User: A lone tryptophan lies among the helices of this binding site, on a BlaI/MecI/CopY family transcriptional regulator from Bacteroidales. The partner is a 79-residue minibinder.

Target: MKKENALTLTRAELEVMEILWKSGKALDVHEVVGNYPEPQPAYTTISTVIRLLAMKGFVGHKKGNGKQHLYFPQISKAEYISQSVSDVKAKFFGGSVSSFVSFFLQEEQLSKEELEEIANLALSLSTTSPLTSKV

Starting binder: MLEKLEKEFEKLLIKFVYKLLKYIAYANDSDSDKEIVEKLLREVQQLKRETGKVLKAIIREMIRLRRENGGGSSSKNNQ

Backbone model:
């Protein structure tokens, strides 16, 4: 029952999502398994992962011809990444804009002027300023 | 120039975040192939470095633009 949004997808879940995102069409479980390299996972393993993804809202289903269900991504890769970027920003950015900037600039040599500009940028971003709203 | 740099930063950040999430998923799974986990980490680190270089370029462009505004009306087409 632990849900941490997009940051909580397991390896197995992410592998299935990558197959579905690349497919461009709805797939049944056999088709999903067929997209794995050798050795391929068991059918029942993939069926279980798909059910978990459906419970989390990542995968939808529809009825195919005959008795099989076809599965498709309910959340696009772009939506997944967008939600994940927001979560990462909230975790690092909500605590410190300077920490977010410092993380990416860790290996860069920065002049005093560049450091001052970073401080100014951090203040601007932390205010969620009316400067970004159109009036 | 600043708009081009900002678009490149966004592209790299998107790639970095996705690769980081994939790395976390694989690293947290004890059944993952260690070579794949190590490759994912190297890719995350490479994207971190690339993103950092573009961010520094943005900072340099912001400094340049501030100097132009504070330096008066004289315009130059170098740098």
């Amino acid at each position: 029952m632990k849900k941490e949004n997009a940051l909580t997808l397991t390896r197995a879940e992410l592998e299935v999502m990558e197959i579905l995102w690349k497919s461009g069409k709805a797939l049944d479980v056999h088709e999903v398994v067929g997209n794995y390299p050798e050795p391929q996972p068991a059918y029942t393993t993939i069926s279980t992962v798909i059910r978990l993804l459906a419970m989390k809202g990542f995968v939808g289903h529809k009825k195919g011809n005959g008795k099989q269900h076809l599965y498709f991504p309910q959340i696009s890769k772009a939506e997944y990444i967008s939600q994940s970027v927001s979560d990462v920003k909230a975790k690092f950015f909500g605590g410190s804009v300077s920490s977010f900037v410092s993380f990416f600039l860790q290996e860069e040599q920065l002049s005093k002027e560049e450091l001052e500009e970073i401080a100014n940028l951090a203040l601007s971003l932390s205010t969620t300023s009316p400067l970004t709203s159109k009036v | 120039m600043l708009e081009k740099l900002e678009k490149e930063f966004e592209k790299l950040l998107i790639k970095f975040v996705y690769k980081l999430l994939k790395y976390i998923a694989y690293a947290n799974d004890s059944d993952s192939d260690k070579e794949i986990v190590e490759k994912l980490l190297r890719e995350v680190q490479q994207l971190k470095r690339e993103t950092g270089k573009v961010l520094k370029a943005i900072i340099r462009e912001m400094i340049r633009l501030r100097r132009e505004n504070g330096g008066g009306s004289s315009s130059k087409n170098n740098q």

How are its mutations judged?

Reply: Every structure and outcome is computed, with nothing measured in a lab. Each step is compared with the baseline, the best design so far. Mutated residues are the binder's, and the residues they touch are the target's.

User: In helix 2, Thr51 rests on Phe104 and Met62 on Glu117. Will the target be bound less tightly after Thr51→Ala + Met62→Val?

Reply: No, about equally tightly, by prediction. Both smaller residues keep their partners, so the extra bulk seems dispensable. The baseline stays.

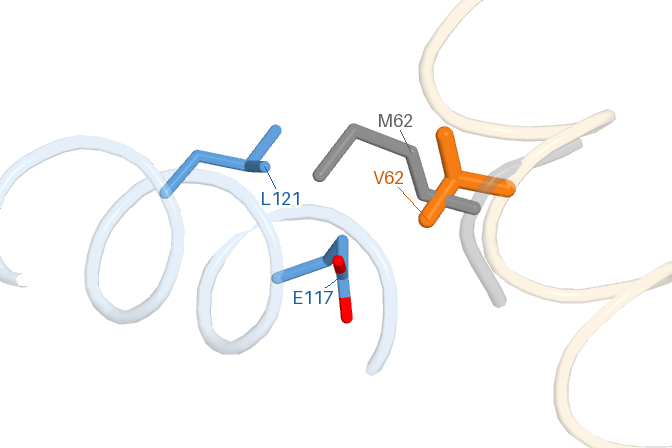
Met62→Val near target Glu117 and Leu121, with the old side chain gray, the new one orange and target residues blue. Throughout, dashed lines are the polar contacts of just the one model drawn; only those that persist from model to model count as bonds in the text.

User: Lys22 in helix 1 lies against Leu14 and forms a salt bridge with Glu18, while Arg67 in helix 2 bridges to Glu113. Would binding be better or worse after Lys22→Arg + Arg67→Gln?

Reply: Neither, it should be similar in the model. Arg22 preserves the charge and contacts, and Gln67 hydrogen-bonds to Glu113, which may be enough there. Neither is kept.

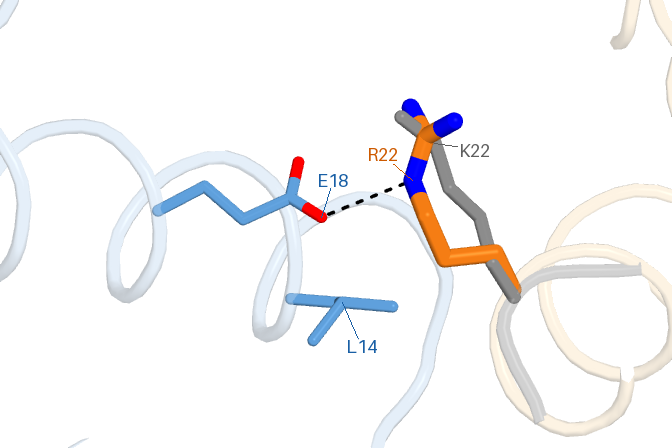
Lys22→Arg beside target Leu14 and Glu18.

User: Tyr18 in helix 1 nestles among Leu14, Glu18, Trp21, Lys77, Tyr80 and Ile81, hydrogen-bonding to Glu18. Arg49 in helix 2 touches Glu107. Does Tyr18→Lys + Arg49→Met hurt or help?

Reply: It is predicted to hurt, so both are dropped. Lys18 retains only the Ile81 packing and brings positive charge near Lys77, while Met49 hardly reaches Glu107. Losing the well-enclosed ring is the likelier cause, though neither mutation is tested alone.

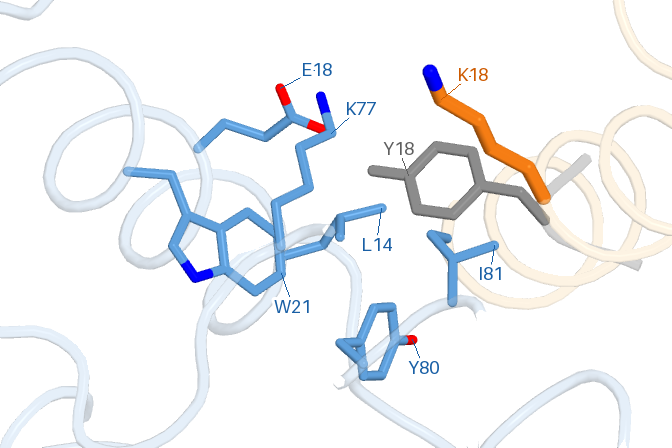
Tyr18→Lys among target Leu14, Glu18, Trp21, Lys77, Tyr80 and Ile81.

User: Arg60 in helix 2 pairs with Glu114, and Met62 touches Glu117. After Arg60→Ile + Met62→His, is binding more or less avid?

Reply: Apparently neither; computed binding looks unchanged, as is the baseline. Ile60 only grazes Glu114, and His62 reaches Leu121 as well as Glu117. The salt bridge may be expendable, or the added packing may offset its loss.

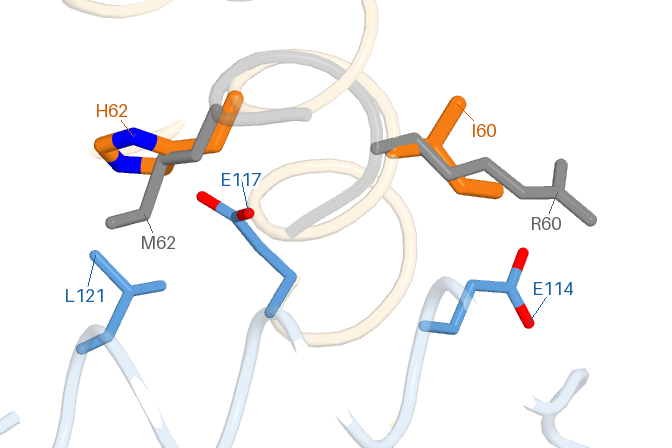
Arg60→Ile + Met62→His near target Glu114, Glu117 and Leu121.

User: Ala25 in helix 1 brushes Leu9, Thr10, Arg11 and Leu14. Lys48 in helix 2 lies on Phe103 and hydrogen-bonds to Gln106. Can Ala25→Glu + Lys48→Arg out-bind the baseline?

Reply: No, it is predicted to fall short and is discarded. Glu25 presses against Leu9, Thr10 and Leu14, and Arg48 adds a hydrogen bond to Phe103's backbone. Crowding a charge against leucines may be costly, and binder Asp31 loses its backbone hydrogen bond to Arg11, but either mutation could be responsible.

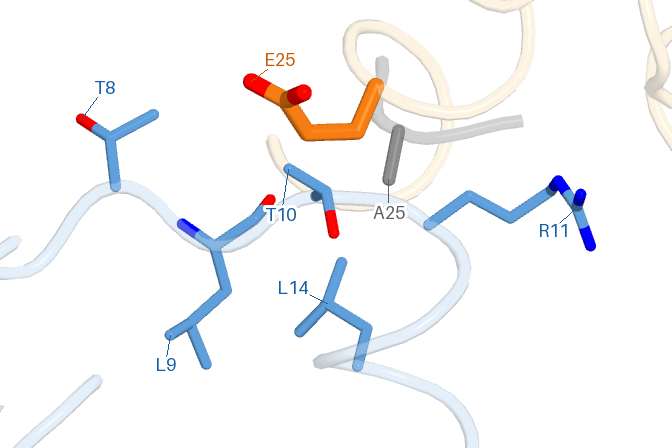
Ala25→Glu beside target Thr8, Leu9, Thr10, Arg11 and Leu14.

User: Thr51 contacts Phe104, and Arg60 bridges to Glu114. Does Thr51→Ile + Arg60→His retain less affinity than the baseline?

Reply: No, expected affinity is about the same, and the baseline stands. Ile51 still meets Phe104, while His60 scarcely touches Glu114. This second tie without the salt bridge suggests it matters little, perhaps because water competes for the charges.

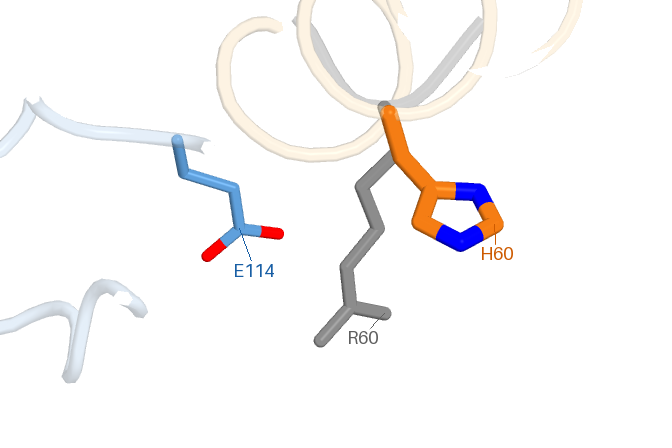
Arg60→His near target Glu114.

User: Lys53 in helix 2 skims Glu108, and Met62 rests on Glu117. Will the target be held less tightly after Lys53→Arg + Met62→Ile?

Reply: No, equally tightly in the model. Arg53 remains marginal, and Ile62 adds Leu121 without evident benefit. Position 62 seems permissive, and neither mutation carries forward.

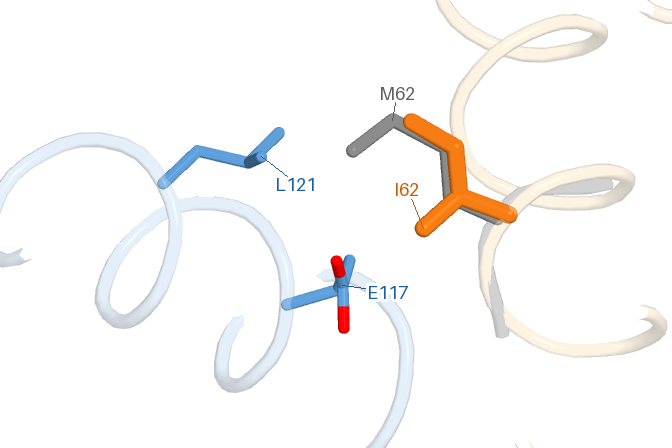
Met62→Ile beside target Glu117 and Leu121.

User: Glu10 and Leu20 in helix 1 have no stable partners. Would binding be better or worse after Glu10→Phe + Leu20→Phe?

Reply: Better, by prediction, and both join the baseline. Phe20 reaches Val88 and Phe92, while Phe10 has no steady partner. Binder Leu21 also picks up Val88, and binder Leu55 picks up Val101. A larger ring covering hydrophobic surface plausibly explains the gain, although the pair is never separated.

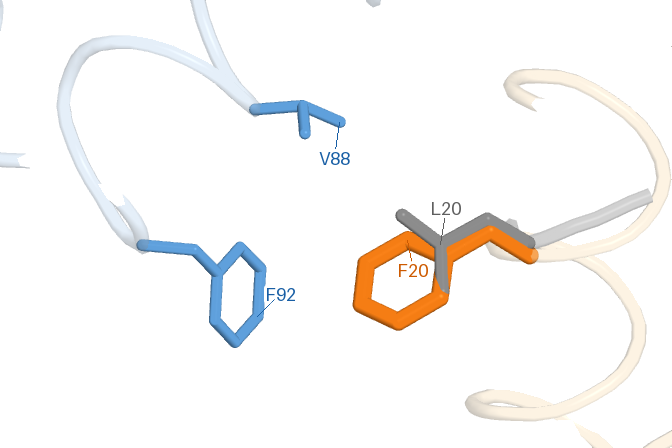
Leu20→Phe beside target Val88 and Phe92.

User: In helix 1, Leu13 sits against Phe100 and Phe104, and Ile14 against Ile81. Does Leu13→Val + Ile14→Lys hurt or help?

Reply: It is predicted to help, so both are adopted. Val13 trades Phe104 for Val85 while keeping Phe100. Lys14 still lies on Ile81, as lysine's hydrocarbon stem allows. These modest shifts do not clearly explain the gain.

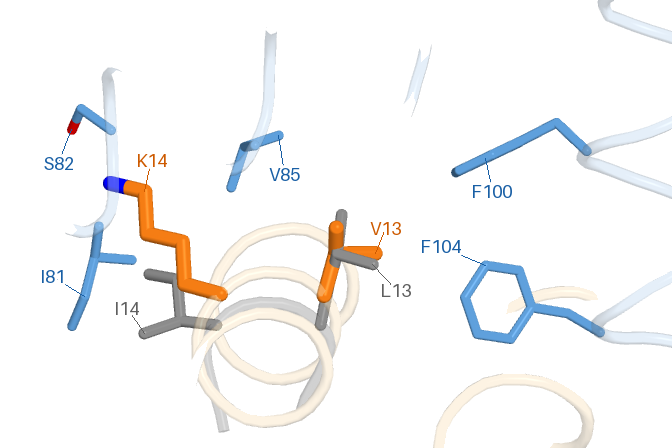
Leu13→Val + Ile14→Lys among target Ile81, Ser82, Val85, Phe100 and Phe104.

User: Glu6 in helix 1 and Ser73 in the tail make no lasting contact. After Glu6→Leu + Ser73→Ile, is binding more or less avid?

Reply: Computed binding looks unchanged, and neither is kept. Both new side chains remain off the target, so their hydrophobicity presumably has nothing to work on.

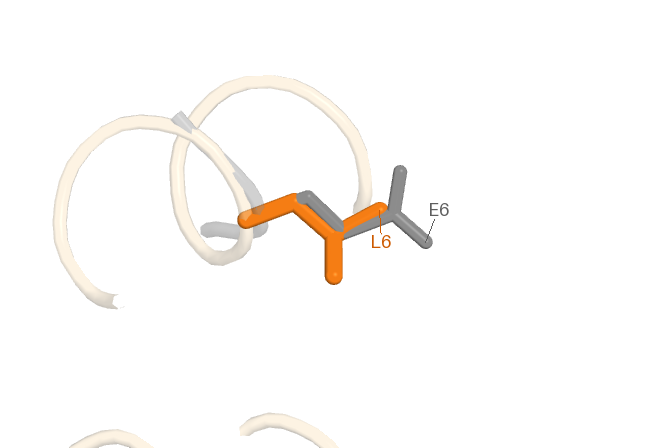
Glu6→Leu, with no target residue close enough to draw.

User: Phe9 in helix 1 touches Phe100, and Val13 touches Val85 and Phe100. Can Phe9→Gln + Val13→Leu out-bind the baseline?

Reply: No, the prediction is a tie, leaving the baseline in place. Gln9 merely brushes Lys134 and Val135, while Leu13 regains Phe104 and gives up Val85. Either aliphatic residue seems acceptable at 13, so valine cannot simply be credited with the previous gain.

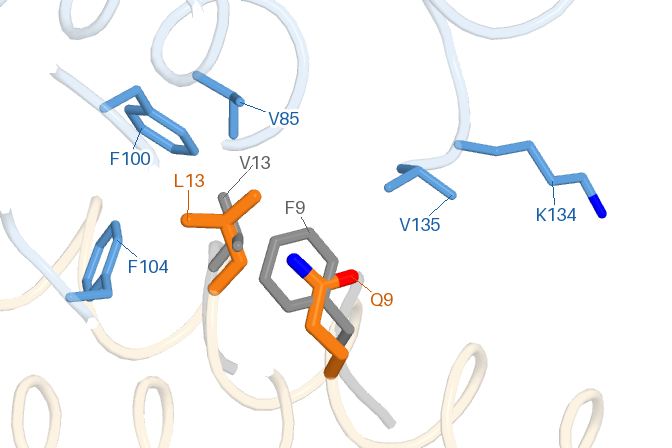
Phe9→Gln + Val13→Leu near target Val85, Phe100, Phe104, Lys134 and Val135.

User: Phe16 in helix 1 lies against Phe103 and Phe104, and Lys48 contacts Phe103 and Gln106. Does Phe16→Gln + Lys48→Arg retain less affinity?

Reply: Yes, it is expected to retain less, and is set aside. Gln16 hardly meets either ring. Arg48 touches both and bridges to Glu107, but loses the Gln106 hydrogen bond. Lost aromatic packing is a likely cause, though Arg48 appears in the earlier losing pair with Glu25 too.

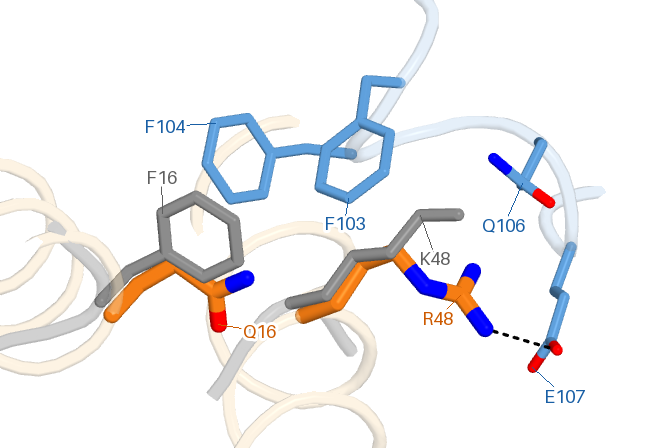
Phe16→Gln + Lys48→Arg near target Phe103, Phe104, Gln106 and Glu107.

User: Lys14 rests on Ile81. Lys56 in helix 2 runs along Glu108 and Leu110 and hydrogen-bonds to Gln109's backbone. Will the target be bound less tightly after Lys14→Trp + Lys56→Ile?

Reply: Yes, less tightly in the model, so both lysines stay. Trp14 spreads over Ala78, Ile81 and Ser82. Ile56 adds Leu105 but cannot make the hydrogen bond. This acidic loop may prefer a positively charged donor, or tryptophan may fit poorly.

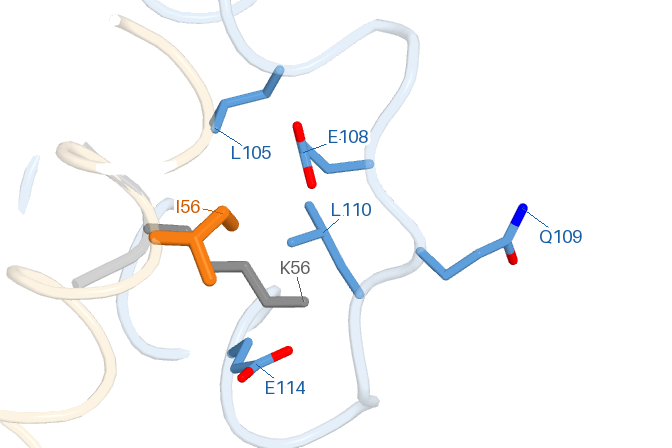
Lys56→Ile among target Leu105, Glu108, Gln109, Leu110 and Glu114.

User: Lys22 contacts Leu14 and Glu18, and Leu55 in helix 2 sits on Val101 and Leu105. Would binding be better or worse after Lys22→Arg + Leu55→Phe?

Reply: Neither, predicted binding is similar and the baseline holds. Arg22 keeps the salt bridge, and Phe55 has the same partners as leucine, suggesting that preserving charge and hydrophobicity suffices here.

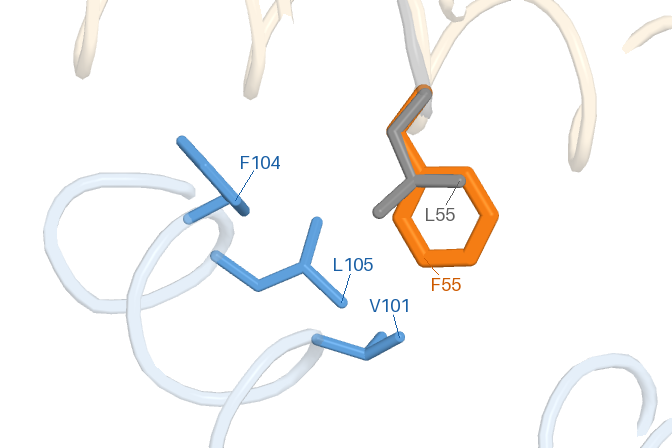
Leu55→Phe beside target Val101, Phe104 and Leu105.

User: Leu21 in helix 1 touches Ser84 and Val88, and Met62 touches Glu117. Does Leu21→Val + Met62→Val hurt or help?

Reply: It helps, by prediction, and becomes the baseline. Val21 contacts Leu7 instead, and Val62 all but leaves Glu117. Binder Phe10 now reaches Leu125, and binder Ile59 exchanges Ile118 for Leu121. Smaller side chains may let the helices settle differently. Val62 features in an earlier tie, which points toward Val21 without isolating it.

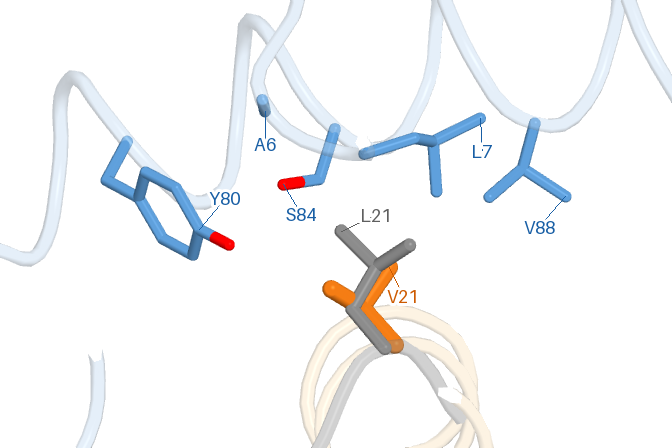
Leu21→Val among target Ala6, Leu7, Tyr80, Ser84 and Val88.

User: Leu41 in helix 2 and Ser73 have no stable partners. After Leu41→Phe + Ser73→Ile, is binding more or less avid?

Reply: Apparently neither in the prediction, so they are not kept. Neither new side chain engages the target, which probably explains the tie.

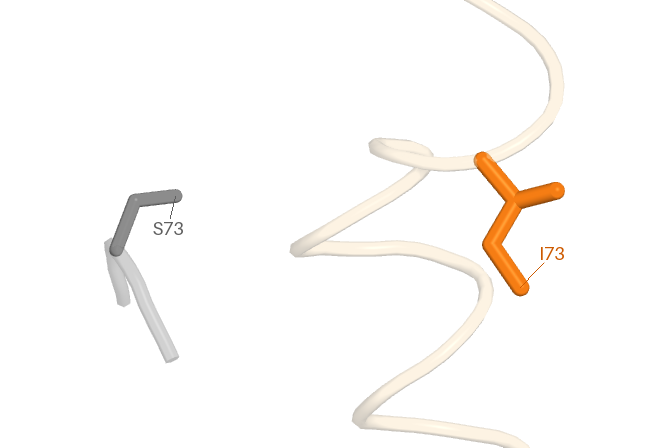
Ser73→Ile, with the old binder laid onto the new pose and no target residue close enough to draw.

User: Which design is best overall?

Reply: The one carrying Glu10→Phe + Leu13→Val + Ile14→Lys + Leu20→Phe + Leu21→Val + Met62→Val. It is predicted to bind far better than the start, with a confidently modelled interface.

Final binder: MLEKLEKEFFKLVKKFVYKFVKYIAYANDSDSDKEIVEKLLREVQQLKRETGKVLKAIIREVIRLRRENGGGSSSKNNQ

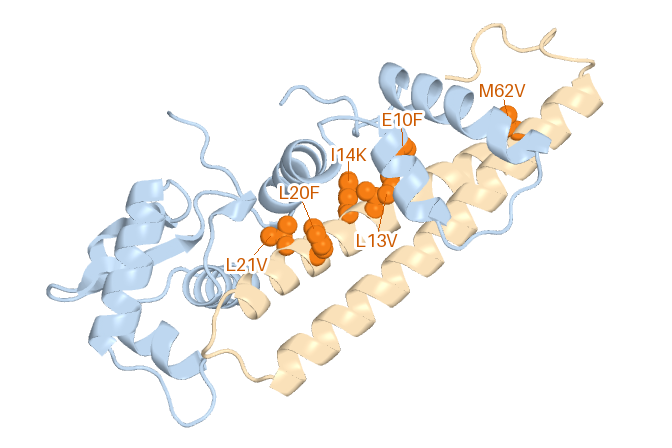
The final complex, with the target pale blue, the binder pale orange and side chains that differ from the start as orange spheres.

User: What does this target want from a binder?

Reply: The predictions favor an aromatic face on helix 1: Tyr18 against target Trp21 and Tyr80, Phe16 against Phe103 and Phe104, Phe20 against Val88 and Phe92, and Phe10 near Leu125. Between them fit aliphatic residues at 13 and 17, valine at 21 and lysine at 14. On helix 2, hydrophobic positions 55 and 59 cover target Leu105 and Leu121.

Around that core, they favor a positive charge at 22 for target Glu18, and lysines at 48 and 56 for hydrogen bonds to Gln106 and Gln109's backbone. Binder positions 51, 60, 62 and 67 appear tolerant.

They argue against lysine at 18, glutamine at 16, glutamate at 25, arginine at 48, tryptophan at 14 and isoleucine at 56, though each is seen only alongside another mutation. Added hydrophobic bulk that never reaches the target brings no predicted gain by itself.